Fitting an antibody to a bacterial anti-sigma factor antagonist

The site on this Bacteroidota anti-sigma factor antagonist posed a problem of mixed chemistry. Helices rich in leucine and isoleucine lay beside serines and acidic residues, so a binder had to cover a greasy surface without stranding polar groups away from water.

Target sequence: MQIEQLPNGEKEHLRLSLRGELDALTAPKLYEEISRLVQERPGLQKITLHCRDLVYLSSAGAGILLMCMDNFAPKGITLELAEVQPEVYNILDLLGLTKLMSVSHA

Starting antibody Fv: VH: EVQLVESGAEVKKPGSSVKVSCMASGGSFFSLPYSWVRQAPGQGLEWMGGISPILEKANYAQKFQGRVTITADASTSTVYMELSSLRSEDTAVYYCARKTFEYGPFDIFTPEIVWGQGTTVTVSS VL: QSALTQPASLSGSPGQSITISCSGSSSDIEDGYEWSWYQQHPGKAPKLIIYDNRLRSSGVSDRLSGSKSGTTASLTISGLQAEDEADYYCSSLYSPSGIVFGGGTKLTVL

All structures and binding outcomes here came from computational prediction rather than measurement. The prefixes H: and L: mark the antibody's heavy and light chains, and target residues carry no prefix. Numbering runs sequentially along each chain. Each trial was built on, and compared with, the best design so far, called the baseline.

Trial 1 made the swap H:K99I in CDR-H3, where the lysine grazed target S59. Predicted affinity was left about as it was, and the swap was dropped. Isoleucine also grazed S59, and H:F109 gained contact with M67. The lysine's charge apparently contributed little.

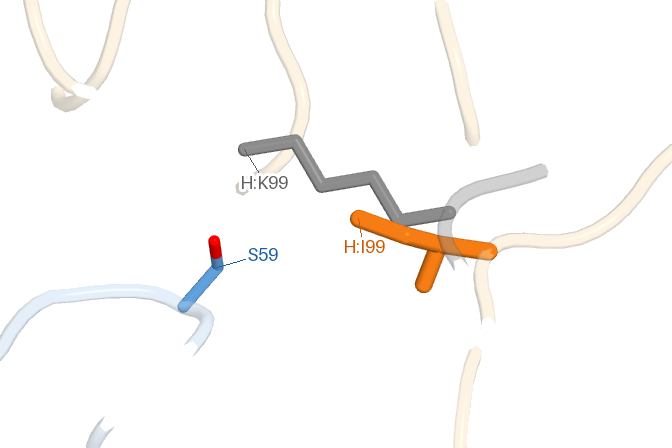
H:K99I beside target S59, with the old side chain gray, the new one orange and target residues blue. The close-ups each come from a single predicted structure, whose polar contacts are dashed; the text counts only contacts that most of the models share.

Trial 2 combined H:L32M, L:E34R and L:L55I. H:L32 in CDR-H1 had no steady contact, L:E34 in CDR-L1 lay against S58 and hydrogen-bonded to the backbone and side chain of S59, and L:L55 in CDR-L2 touched L25. The variant showed a large loss in predicted affinity. It could not be placed reliably on the target. Arginine cannot accept hydrogen bonds as glutamate does, a plausible cause that was not tested alone.

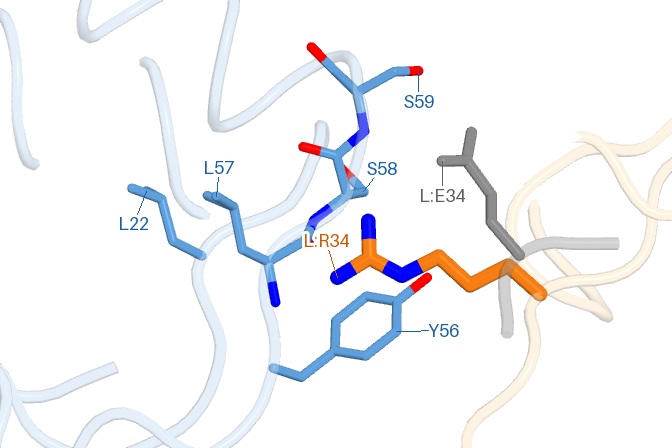
L:E34R overlaid on the baseline pose, near target Y56, L57, S58 and S59.

Trial 3 made L:D52Y in CDR-L2. The aspartate hydrogen-bonded to S58 and the A24 backbone, while sitting near the like charge of D23. Relative to the baseline, computed affinity decreased sharply. No dependable complex emerged, but the bulky ring probably could not reproduce those short polar links.

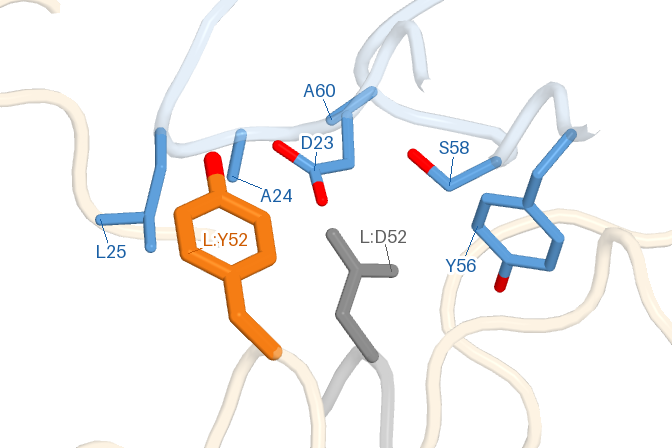
L:D52Y overlaid on the baseline pose, near target D23, A24 and S58.

Trial 4 paired H:S52T, at a CDR-H2 position without steady contact, with L:E34L, which replaced the glutamate bonded to S59. With these swaps, predicted affinity fell. The binding geometry was uncertain, though suspicion again rested on losing a hydrogen-bond acceptor.

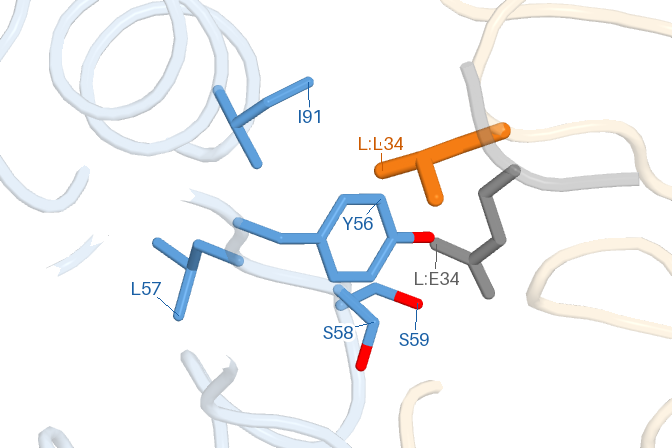
L:E34L near target Y56, S58, S59 and I91.

Trial 5 combined H:F109L, L:L55Q and L:L93P. H:F109 in CDR-H3 rested on P28, A60 and I64, L:L55 on L25, and L:L93 in CDR-L3 on I91 and L94. The set greatly weakened predicted affinity. No trustworthy structure resulted. Three nonpolar contacts had been altered together, and proline may also have distorted its loop.

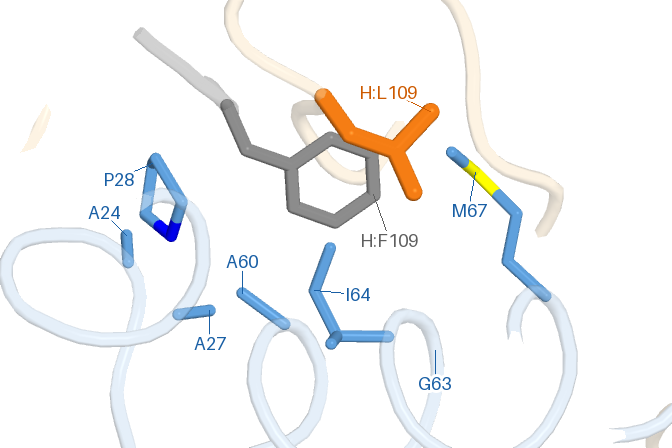
H:F109L near target P28, A60 and I64.

Trial 6 joined H:P33K in CDR-H1 to L:R54E in CDR-L2. The proline lay against target L95, while the arginine only brushed L25. This variant registered a loss in computed affinity. Its placement was unresolved, but a charge beside L95 could have been costly to bury.

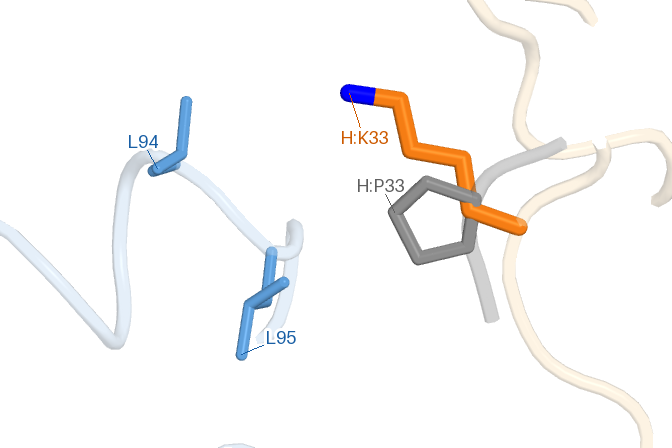
H:P33K overlaid on the baseline pose, near target L94 and L95.

Trial 7 made H:D107T and L:E34D. The CDR-H3 aspartate sat near the like charge of target E32, and the glutamate engaged S58 and S59. Predicted affinity was roughly maintained, and the baseline stood. Threonine made no steady contact, while L:D34 kept a hydrogen bond to S59. Set beside the arginine and leucine variants, this suggested that the carboxylate mattered more than side-chain length.

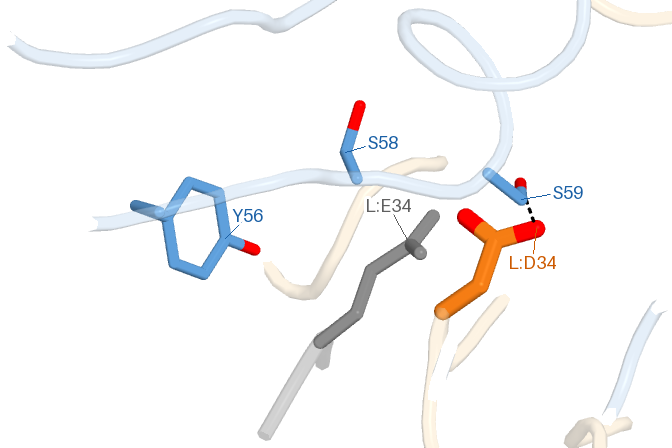
L:E34D near target Y56, S58 and S59.

Trial 8 combined H:S52A, H:F109Y and L:L93F. The serine had no stable partner, the phenylalanine covered P28, A60 and I64, and the leucine met I91 and L94. With these swaps, modelled affinity fell. New contacts could not be assigned with confidence. An added hydroxyl or a larger side chain may have suited these nonpolar patches poorly.

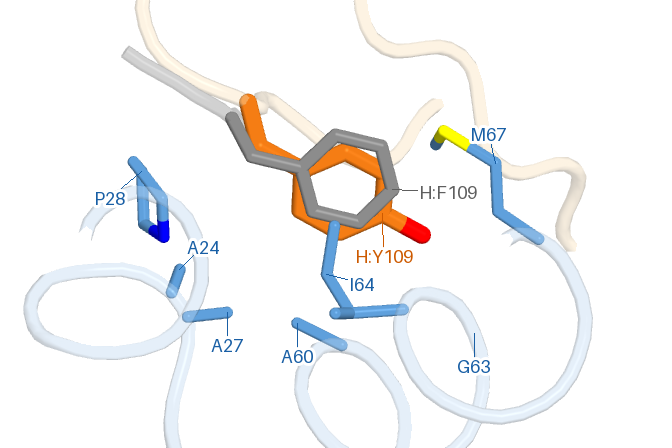
H:F109Y near target P28, A60, I64 and M67.

Trial 9 introduced H:F30W in CDR-H1, where there was no steady contact, and H:L55F in CDR-H2, where leucine touched target G96 and K99. The pair left expected affinity about the same and was not kept. Tryptophan found no partner, and phenylalanine met L100 instead, seemingly an even trade.

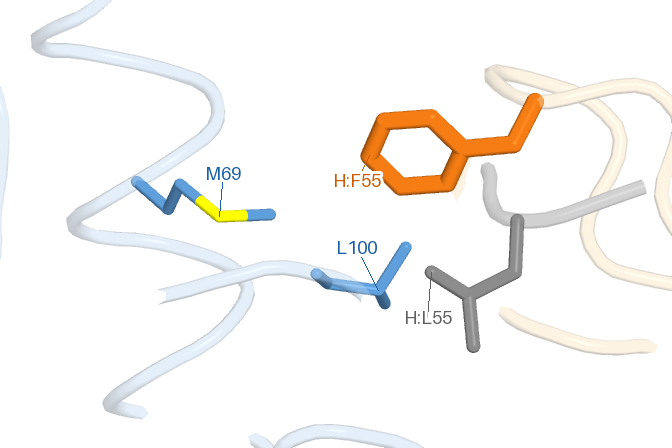
H:L55F near target M69 and L100, with the old binder overlaid on the new pose.

Trial 10 combined H:S52F, L:L55K and the CDR-L3 swap L:S95L. Of the old residues, only L:L55 consistently touched the target, at L25. The variant showed a loss in predicted affinity. Without a reliable complex the cause remained open, although lysine would be a poor match for greasy L25.

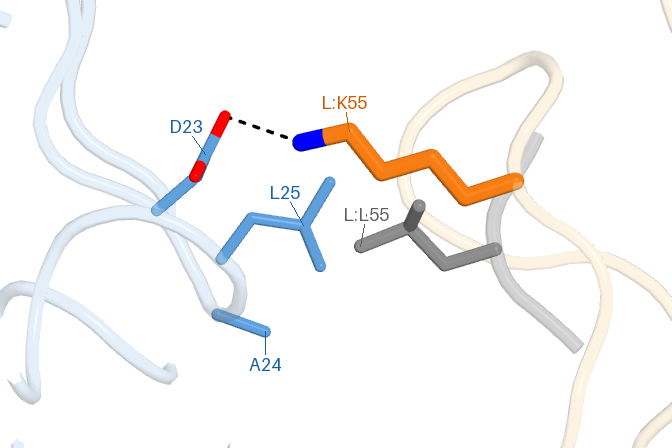
L:L55K near target D23, A24 and L25.

Trial 11 combined H:F109L, L:G32V in CDR-L1, and L:S95L. The phenylalanine contacted P28, A60 and I64, while the glycine and serine had no steady partners. Predicted affinity increased, and all three swaps entered the baseline. H:L109 retained P28, L:V32 brushed L94, and L:L95 settled against target I91 and L95, while L:Y33 lost I91. New hydrophobic coverage probably helped, though no swap was isolated. Both leucine swaps had appeared in losing sets, showing that a group's result need not describe each member.

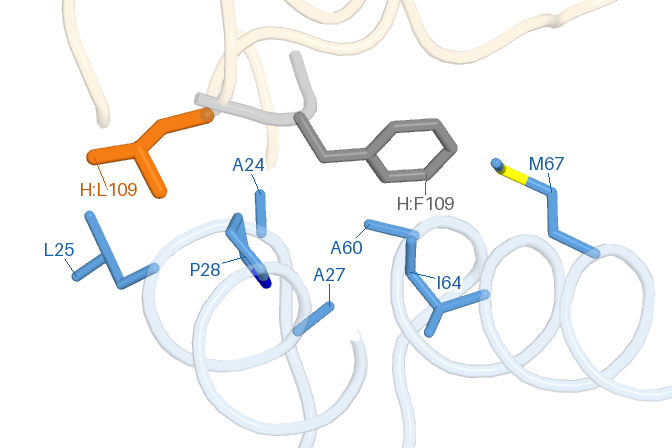
H:F109L near target P28, A60, I64 and M67.

Trial 12 made H:I54L in CDR-H2, where isoleucine now touched G96 and L100. With this swap, computed affinity fell, and isoleucine was retained. Leucine kept G96 and gained a backbone hydrogen bond to target K99, but lost L100. Isoleucine's branching seemed to fit this surface better.

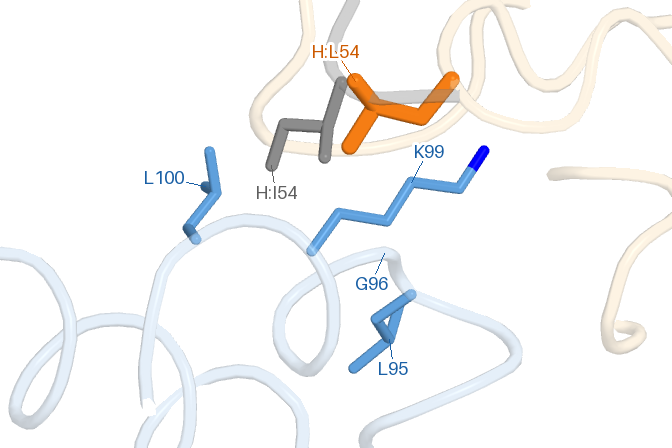
H:I54L near target G96, K99 and L100.

Trial 13 paired H:P111W in CDR-H3 with L:V32A. The proline had no steady contact, and the valine lightly touched L94. The pair greatly improved predicted affinity and became the baseline. Tryptophan covered A24, S59, A60 and G63 and hydrogen-bonded to S59, while alanine made no lasting contact. H:F101 left S59 and gained A27, P28 and I64, and H:K99 lost a hydrogen bond to S59. Small target residues likely left room for the broad indole, which offers both a nonpolar face and a hydrogen-bond donor.

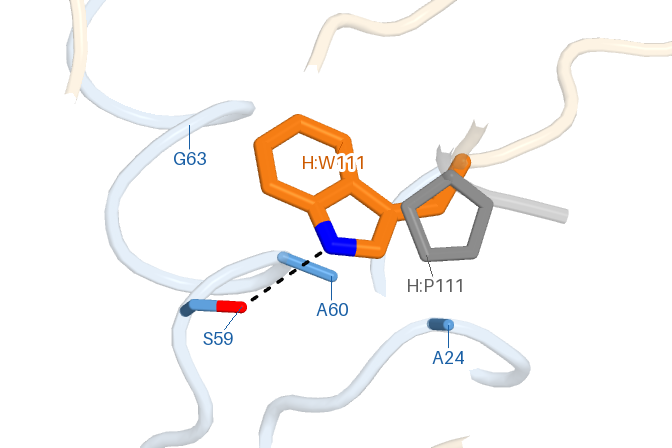
H:P111W near target A24, S59, A60 and G63.

Trial 14 made L:A32V, restoring valine where alanine lacked a partner. The variant showed a gain in predicted affinity and was kept. Valine pressed against L94, which apparently outweighed the loss of A24 contacts by L:Y51 and L:D52, although L:D52 also no longer sat close to acidic D23. This design differed from that of trial 11 only by H:P111W, pointing to tryptophan as the source of the large gain in trial 13.

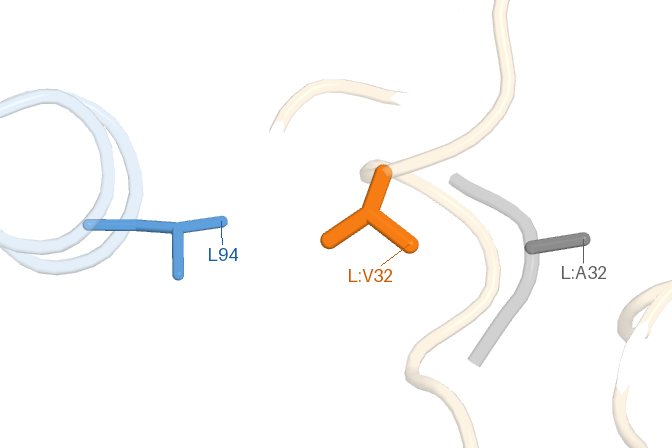
L:A32V near target L94, with the old binder overlaid on the new pose.

The best design was that of trial 14, carrying H:F109L, H:P111W, L:G32V and L:S95L. It was predicted to bind far better than the start, with a confidently modelled interface.

Final sequence: VH: EVQLVESGAEVKKPGSSVKVSCMASGGSFFSLPYSWVRQAPGQGLEWMGGISPILEKANYAQKFQGRVTITADASTSTVYMELSSLRSEDTAVYYCARKTFEYGPFDILTWEIVWGQGTTVTVSS VL: QSALTQPASLSGSPGQSITISCSGSSSDIEDVYEWSWYQQHPGKAPKLIIYDNRLRSSGVSDRLSGSKSGTTASLTISGLQAEDEADYYCSSLYLPSGIVFGGGTKLTVL

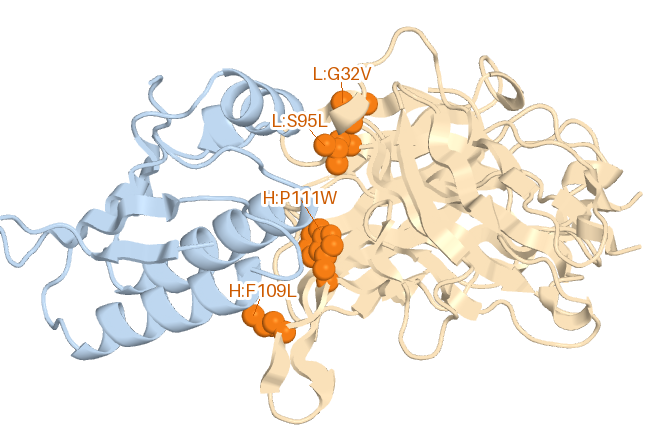
The final complex, with the target pale blue, the binder pale orange and side chains that differ from the start as orange spheres.

The predictions favored a largely hydrophobic interface with polar partners for S59. At its center they favored tryptophan at H:111 over S59, A60 and G63, and a carboxylate at L:34 bonded to S59. Alongside, H:F101 and H:L109 covered the surface around P28, I64 and M67. Aliphatic side chains suited the remaining patches, with H:I54 on L66 and L100, L:V32 on L94, L:L95 on I91 and L:L55 on L25.

Single-swap comparisons argued against tyrosine for aspartate at L:52, leucine at H:54 and alanine at L:32. Combined swaps argued, less certainly, against removing the acid at L:34, placing lysine against target leucines, or replacing L:L93 with proline or phenylalanine.